# Editing a minibinder against an archaeal HxlR-type protein

A phenylalanine near the start of the chain is the landmark of this site, lying beside a stretch of helical leucines and valines bordered by charged residues. The target is an HTH hxlR-type domain-containing protein from unclassified Theionarchaea, and the binder has 77 residues in three helices.

Target: MEDTQEKEPLKILFSKGTKEMLAFTVEKGAVRHKDLLQFGNPHLVNGRLQYLYSHGLLQHHFVKDDARREWYEPTEKGRKVLTCMLYLEEVVVRDFAGPCHVLAGDR

Starting binder: WSDEEEDEERFRRLLKRFSKVVKRIAKRDRERFRRAVRQFKEFVMLLVGDLDEDDGDDDDDDASELLRFYRELQRLA

The predicted pose of the binder on its target:
């Protein structure tokens, strides 16, 4: 299996779960794999983690000595990317959803 | 209709909507426009590295697509 960061980096970044995982990690400061399972099944979470780690948005830590603990922390890059993502989404959502939309389903 | 195609369509739709919104505020709210373009530039630089040299030739991934959108936004600035 490869965690290629070539063809899909941006799709994964905006895919379901990724922003939430990144945001949660930034908010908590450090998380373990099991803490992220609230955002998806293990296969999805593993894929998102591989993306986030390989692109430098999260830092992977593990202690080989004792409990063989693994956890993830946000990098400065990851914090900045999250901020940009939230801003981009807010710009889109606010402009499209702020006023009563012209769609027939207005309120 | 598969999950991958739905994710791909969602990503492209987000970029398209973002481009539309930025073009709209470019005429109505210059400060918000500049901030959005600056944030997008920073976003691109964070994900792609430098905007110009490393490997601009390879093309054909979503990094290239991101750069293309960025260049389009620069034309509007």
């Amino acid at each position: 299996m490869e965690d290629t960061q070539e063809k899909e980096p941006l799709k994964i970044l905006f895919s379901k779960g990724t922003k939430e995982m990144l945001a949660f990690t930034v908010e908590k400061g450090a998380v373990r794999h099991k803490d992220l399972l609230q955002f998806g099944n293990p296969h999805l979470v593993n894929g998102r983690l591989q993306y986030l780690y390989s692109h430098g948005l999260l830092q992977h830590h593990f202690v080989k000595d004792d409990a063989r603990r693994e956890w993830y922390e946000p990098t400065e890059k990851g914090r900045k990317v999250l901020t940009c993502m939230l801003y981009l989404e807010e710009v889109v959502v606010r402009d499209f959803a702020g006023p009563c939309h012209v769609l027939a389903g207005d309120r | 209709w598969s999950d991958e195609e739905e994710d791909e369509e969602r990503f492209r739709r987000l970029l398209k909507r973002f481009s539309k919104v930025v073009k709209r505020i470019a005429k109505r709210d210059r400060e918000r426009f500049r901030r959005a373009v600056r944030q997008f530039k920073e976003f691109v630089m964070l994900l792609v590295g430098d905007l110009d040299e490393d490997d601009g030739d390879d093309d054909d991934d979503d990094a290239s697509e991101l750069l293309r959108f960025y260049r389009e936004l620069q034309r509007l600035a």

Nothing here has been made or tested, so all structures and binding outcomes are computed. Every edit is to the binder, and each design is built on and compared with the incumbent, the best so far.

## Aspartate 7 to alanine, phenylalanine 18 to leucine

In helix 1, Asp7 touches target Ser15, and Phe18 rests on target Leu88 and Val92. Should these edits be adopted, the target is predicted to be held far more weakly. No reliable pose emerges to explain why, and the starting binder stays.

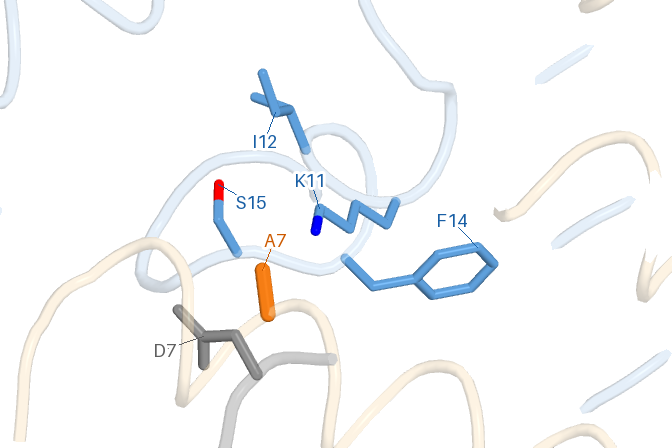
Aspartate 7 to alanine near target Lys11, Ile12, Phe14 and Ser15, with the old side chain gray, the new orange and target residues blue. Throughout, dashed lines are the polar contacts of just the one model drawn; some don't hold up in repeat predictions, and the text doesn't count them.

## Phenylalanine 11 to leucine, valine 21 to isoleucine, aspartate 60 to serine

Phe11 covers target Leu10, Lys11 and Phe14, Val21 meets target Val91, Asp95 and Phe96, and the loop's Asp60 has no steady partner. Given these edits, the variant is expected to roughly equal the incumbent, which remains. Leu11 loses target Lys11, Ile21 adds Val92, and Ser60 grazes Lys7. Both greasy positions stay greasy, which probably preserves the fit.

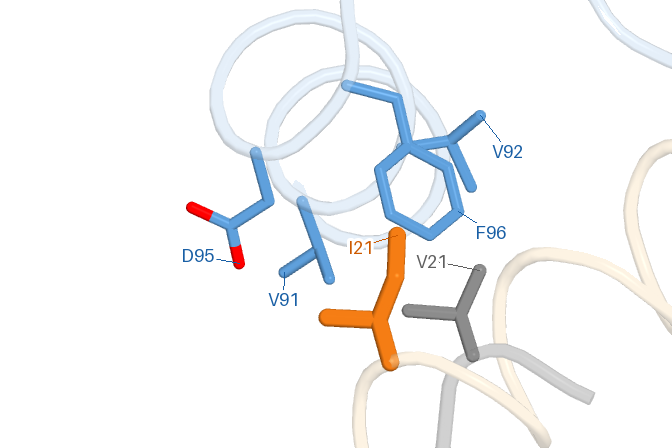
Valine 21 to isoleucine beside target Val91, Val92, Asp95 and Phe96.

## Aspartate 7 to alanine, leucine 14 to phenylalanine, valine 21 to alanine, glutamine 39 to threonine

Asp7 and Val21 sit as before, Leu14 spans target Phe14 and Val92, and helix 2's Gln39 touches target Tyr87. Owing to these edits, the modelled complex strengthens, giving a new incumbent.

Binder Phe14 additionally reaches target Leu88, Thr39 adds Cys84 and Leu88, and Ala7 adds Lys11 and Ile12, while Ala21 gives up Phe96. Fuller coverage of the hydrophobic patch is a plausible reason, though no edit is isolated.

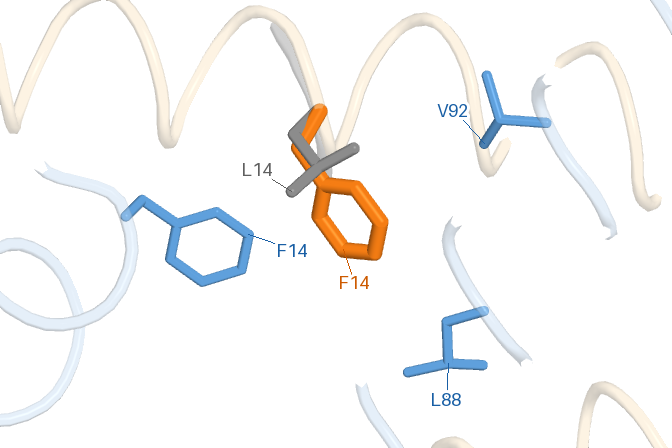
Leucine 14 to phenylalanine among target Phe14, Leu88 and Val92.

## Phenylalanine 11 to methionine, phenylalanine 18 to leucine, lysine 20 to arginine

Along helix 1, Phe11 now touches target Lys11 and Phe14, Phe18 covers target Leu88, Val91 and Val92, and Lys20 is free. Introduce these edits and what you get is a predicted improvement in binding, so they carry forward.

Met11 and Leu18 keep the same partners, and Arg20 brushes target Asp95 and Phe96. Leu18 was also in the first design, so context seems to matter: perhaps the new ring at binder position 14 makes up for the lost bulk.

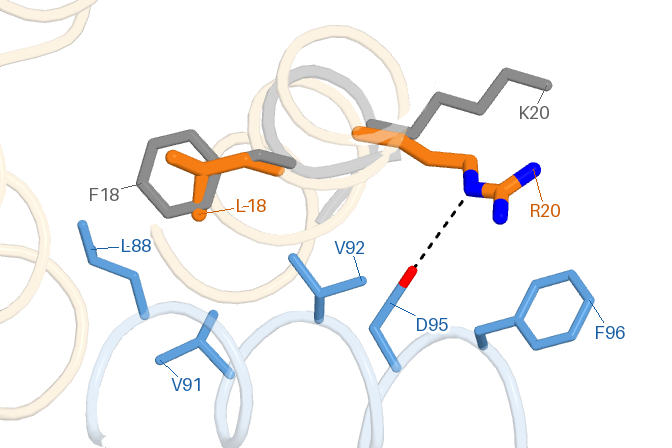
Phenylalanine 18 to leucine and lysine 20 to arginine, with target Leu88, Val91, Val92, Asp95 and Phe96.

## Aspartate 3 to tyrosine, leucine 18 to asparagine, alanine 36 to methionine

Asp3 forms a salt bridge with target Arg48, Leu18 lies on the hydrophobic patch, and helix 2's Ala36 skims target Tyr87, Leu88 and Val91. Here the edits sharply lower predicted binding and are dropped. No dependable pose remains. Burying a polar amide against leucine and valine is one likely cost, and losing the salt bridge another.

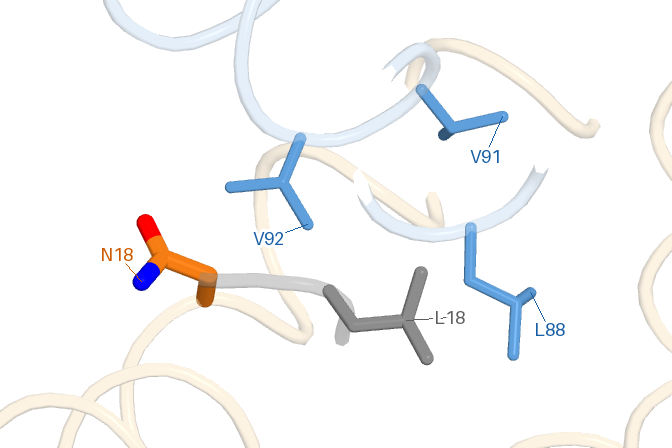
Leucine 18 to asparagine, laid onto the incumbent's pose by target Leu88, Val91 and Val92.

## Alanine 36 to tryptophan, phenylalanine 43 to isoleucine, aspartate 62 to phenylalanine

Near Ala36, Phe43 nestles among target Leu13, Phe14, Val81, Cys84, Met85 and Leu88. Helix 3's Asp62 hydrogen-bonds to the backbone of target Leu10 and Lys11. Against the target, this variant is predicted to perform far worse than the incumbent. It has no credible pose. Isoleucine may underfill the pocket, tryptophan may crowd its neighbors, and phenylalanine cannot supply aspartate's hydrogen bonds.

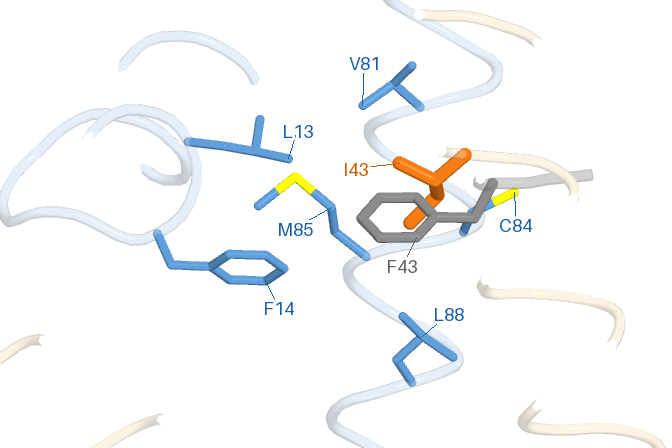
Phenylalanine 43 to isoleucine amid target Leu13, Phe14, Val81, Cys84, Met85 and Leu88.

## Alanine 7 to glycine, alanine 21 to glutamine

Ala7 touches target Lys11, Ile12 and Ser15, while Ala21 meets target Val91 and Asp95. Should both edits be adopted, the target is expected to be held about equally tightly, so the incumbent stays. Gly7's backbone hydrogen-bonds to target Ser15, and Gln21 bonds to the backbone of target Val92. Binder Arg24 loses its salt bridge to target Asp95, possibly cancelling those gains.

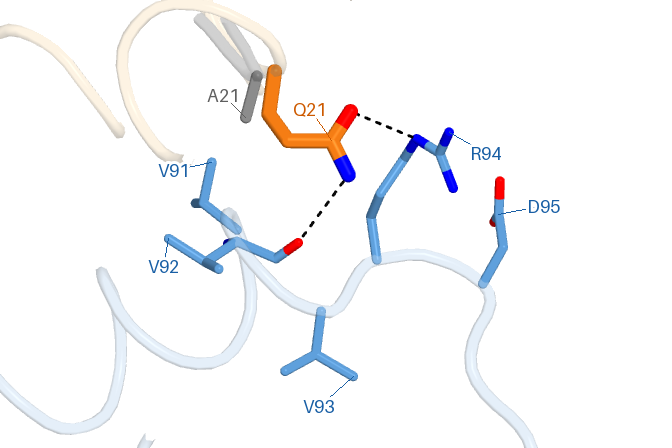
Alanine 21 to glutamine beside target Val91, Val92 and Asp95.

## Glutamate 4 to lysine, arginine 10 to tyrosine, valine 48 to alanine, aspartate 62 to serine

Glu4 grazes target Pro9, Lys11 and Ile12, and Arg10 lies along target Phe14, Ser15 and Lys16. Val48 brushes target Leu10, whose backbone Asp62 binds. Given these edits, the variant is expected to fall short of the incumbent.

Lys4 only skims target Glu8, Tyr10 keeps just Phe14, and Ala48 loses contact. Ser62 still packs but lacks the backbone hydrogen bonds, which may be part of the cost.

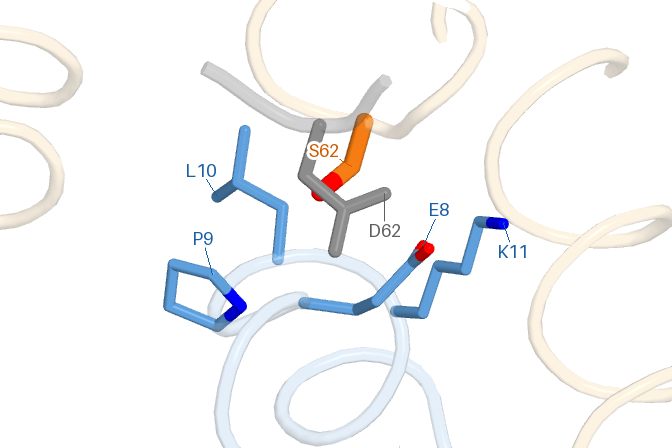
Aspartate 62 to serine near target Pro9, Leu10 and Lys11.

## Phenylalanine 14 to leucine, arginine 17 to serine, leucine 46 to tryptophan, alanine 63 to isoleucine

Binder Phe14 and Arg17 share target Val92. Helix 2's Leu46 rests on target Lys80 and Val81, its backbone bonded to Lys77, and Ala63 skims target Leu10. Owing to these edits, the computed complex weakens greatly, and they are discarded. No trustworthy pose survives. Leucine at 14 served in the starting binder, so an oversized Trp46 or the combination may be responsible.

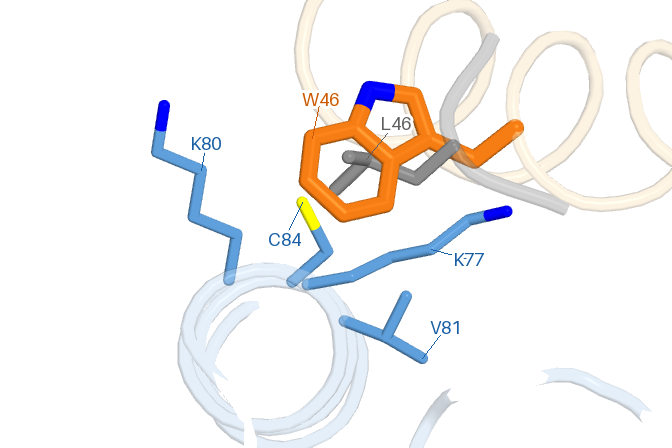
Leucine 46 to tryptophan by target Lys77, Lys80, Val81 and Cys84.

## Arginine 10 to valine, arginine 32 to histidine, glutamate 42 to glutamine

Arg10 follows target Phe14 through Lys16. In helix 2, Arg32 sits near the like charge of target Arg94, and Glu42 touches target Cys84. Introduce these edits and you get a predicted decline in binding, leaving the incumbent in place.

His32 hydrogen-bonds to target Tyr87 and Gln42 keeps Cys84, but Val10, like tyrosine earlier, holds only Phe14. Arginine's long, flexible reach may matter here.

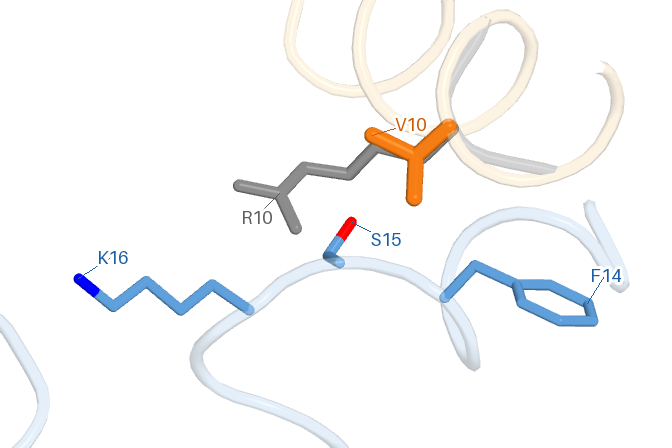
Arginine 10 to valine alongside target Phe14, Ser15 and Lys16.

## Tryptophan 1 to proline, isoleucine 25 to leucine, aspartate 54 to alanine

Trp1 and Asp54 lie in loops and Ile25 in helix 1, none steadily touching the target. Here the edits raise predicted binding and make a new incumbent. Leu25 just reaches target Val91 and the others stay clear, so contacts explain little. Leucine's greater liking for helices could help.

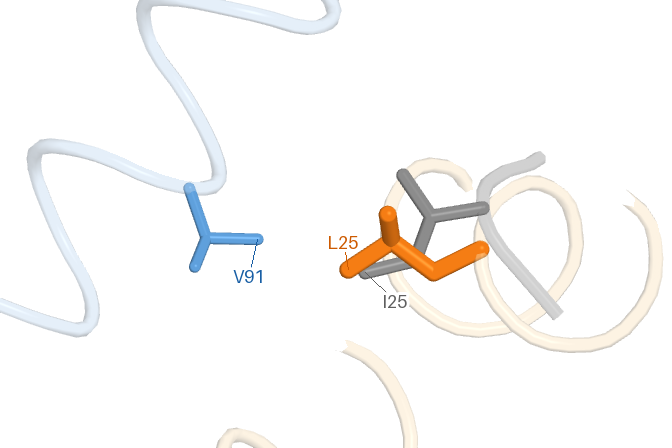
Isoleucine 25 to leucine near target Val91.

## Alanine 21 to arginine, alanine 63 to valine

Ala21 meets target Val91 and Asp95, and helix 3's Ala63 grazes target Leu10. Against the target, this variant is modelled on par with the incumbent, which stays. Val63 still only grazes, while Arg21 bonds to target Val92's backbone and forms a salt bridge with Asp95. Such edge pairings may barely repay the water they displace.

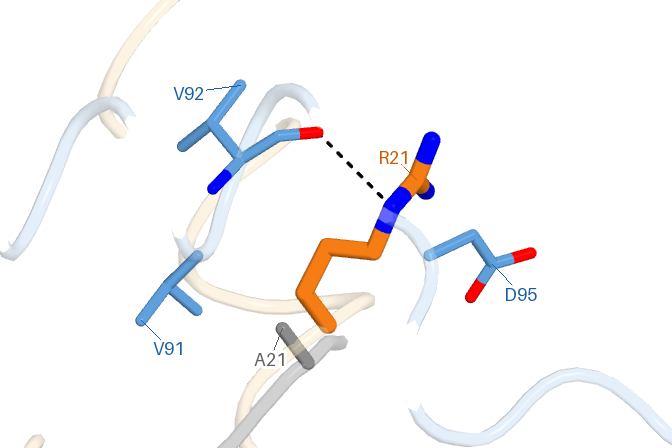
Alanine 21 to arginine with target Val91, Val92 and Asp95.

## Glutamate 42 to leucine, leucine 66 to phenylalanine

Glu42 touches target Cys84, and helix 3's Leu66 brushes target Leu10. Should these edits be adopted, the predicted grip is about as tight as before, so neither is kept. Leu42 retains target Cys84, suggesting the acid is dispensable. Phe66 settles onto target Leu10 and Phe14 without evident benefit.

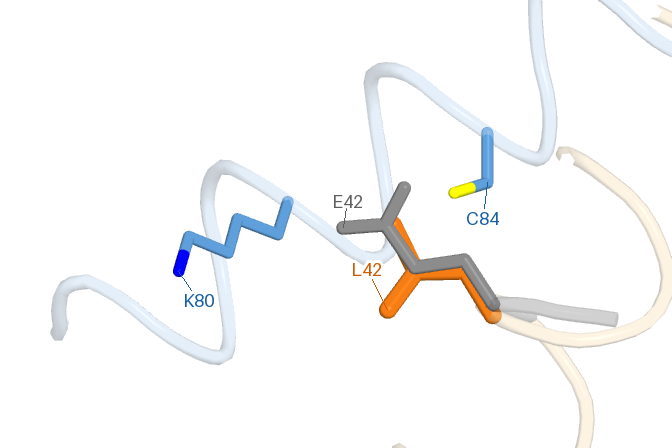
Glutamate 42 to leucine beside target Lys80 and Cys84.

## Glutamate 8 to leucine, phenylalanine 69 to leucine

Helix 1's Glu8 forms a salt bridge with target Lys11, while helix 3's Phe69 has no steady target partner. Given these edits, the variant is expected to surpass the incumbent, and replaces it. Leu8 merely brushes target Lys11 and Leu69 stays clear. The contacts do not explain the gain, which might come from within the binder.

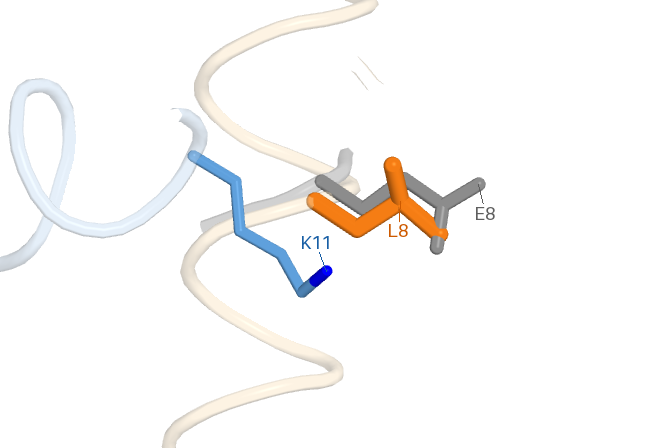
Glutamate 8 to leucine next to target Lys11.

## Glutamate 4 to aspartate, methionine 11 to phenylalanine, aspartate 55 to glutamate

Glu4 rests on target Lys11, Met11 on target Lys11 and Phe14, and the loop's Asp55 is free. With these edits, the modelled complex stays about as it was, as does the incumbent. Asp4 makes lighter contact, Glu55 stays free, and Phe11 keeps methionine's partners, suggesting either hydrophobe suits that spot.

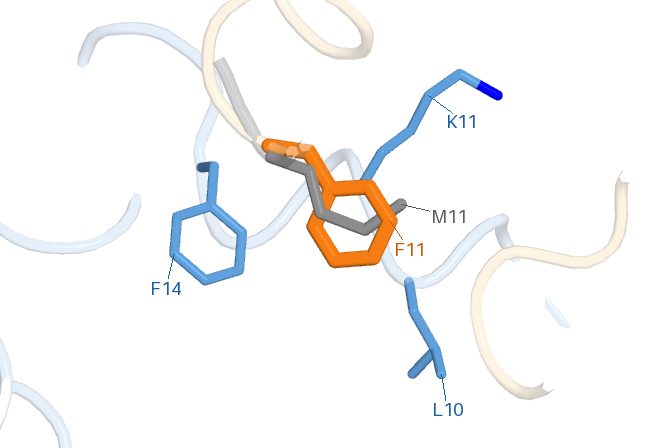
Methionine 11 to phenylalanine by target Leu10, Lys11 and Phe14.

## Glutamate 4 to aspartate, alanine 36 to threonine, glutamate 42 to arginine, tyrosine 70 to aspartate

Glu4 touches target Lys11, Ala36 skims the hydrophobic patch, Glu42 meets target Cys84, and helix 3's Tyr70 has no steady target contact. Introduce these edits and computed binding declines, so they are dropped.

Asp4 pairs with target Lys11 and Thr36 packs against Val91, but Arg42 brings positive charge near Lys80. Binder Phe43 also loses target Phe14. Repulsion and disturbed packing may both contribute.

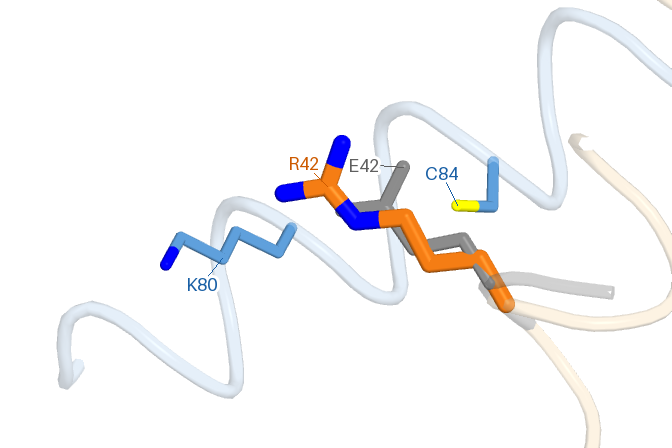
Glutamate 42 to arginine near target Lys80 and Cys84.

## Glutamate 4 to threonine, leucine 47 to valine

Glu4 lies against target Lys11, and helix 2's Leu47 against target Leu10, Leu13 and Val81. Here the edits keep predicted binding roughly steady, and the incumbent stands. Both replacements retain their partners, so a smaller hydrophobe apparently suffices at 47.

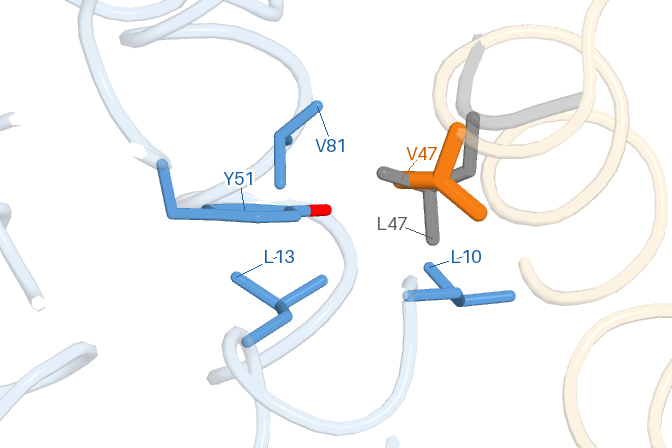
Leucine 47 to valine among target Leu10, Leu13, Tyr51 and Val81.

## Phenylalanine 14 to isoleucine, leucine 18 to glutamate, arginine 24 to tyrosine

Binder Phe14 spans target Phe14, Leu88, Glu89 and Val92, Leu18 covers target Leu88 and Val92, and Arg24 pairs with target Asp95. Against the target, this variant is predicted to perform far worse than the incumbent. No convincing pose forms. Burying glutamate's charge is a likely cost, echoing asparagine at 18, though the ring and salt bridge vanish too.

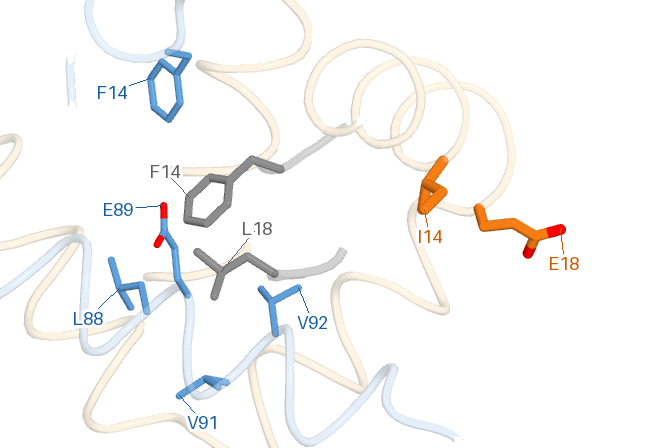
Phenylalanine 14 to isoleucine and leucine 18 to glutamate, laid onto the incumbent's pose by target Phe14, Leu88, Glu89, Val91 and Val92.

## What this target wants

The overall best is the design that introduces Leu8 and Leu69, predicted to bind far better than the start, with a confidently modelled interface.

Final binder: PSDEEEALERMRRFLKRLSRAVKRLAKRDRERFRRAVRTFKEFVMLLVGDLDEADGDDDDDDASELLRLYRELQRLA

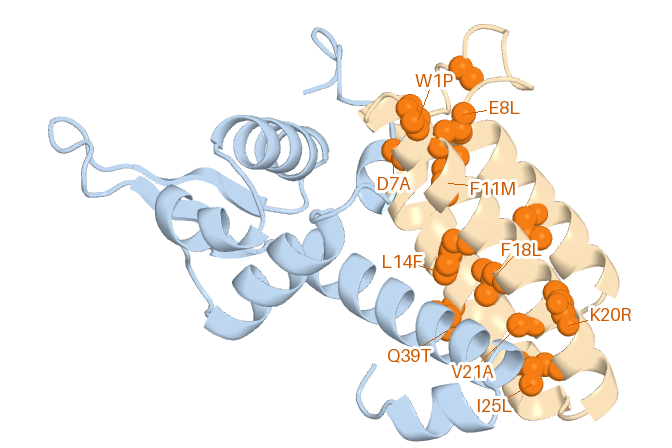
The final complex, target pale blue and binder pale orange, with side chains that differ from the start as orange spheres.

The predictions favor hydrophobic coverage of target Phe14, Leu88 and Val92, carried by binder Phe14, Leu18 and Phe43 with Thr39 alongside. Binder positions 11 and 47 accept different hydrophobes, and Leu46 covers target Val81. Around that core, they favor keeping binder Arg10 along target Phe14 through Lys16, and Asp62 on the backbone of target Leu10 and Lys11. Binder position 21 is permissive, and extra polar bonds there bring no clear predicted gain.

Because the edits come in groups, the cautions are inferences: avoid polar or charged side chains at binder position 18, large ones at 36 and 46, a smaller one at 43, and positive charge at 42 beside target Lys80.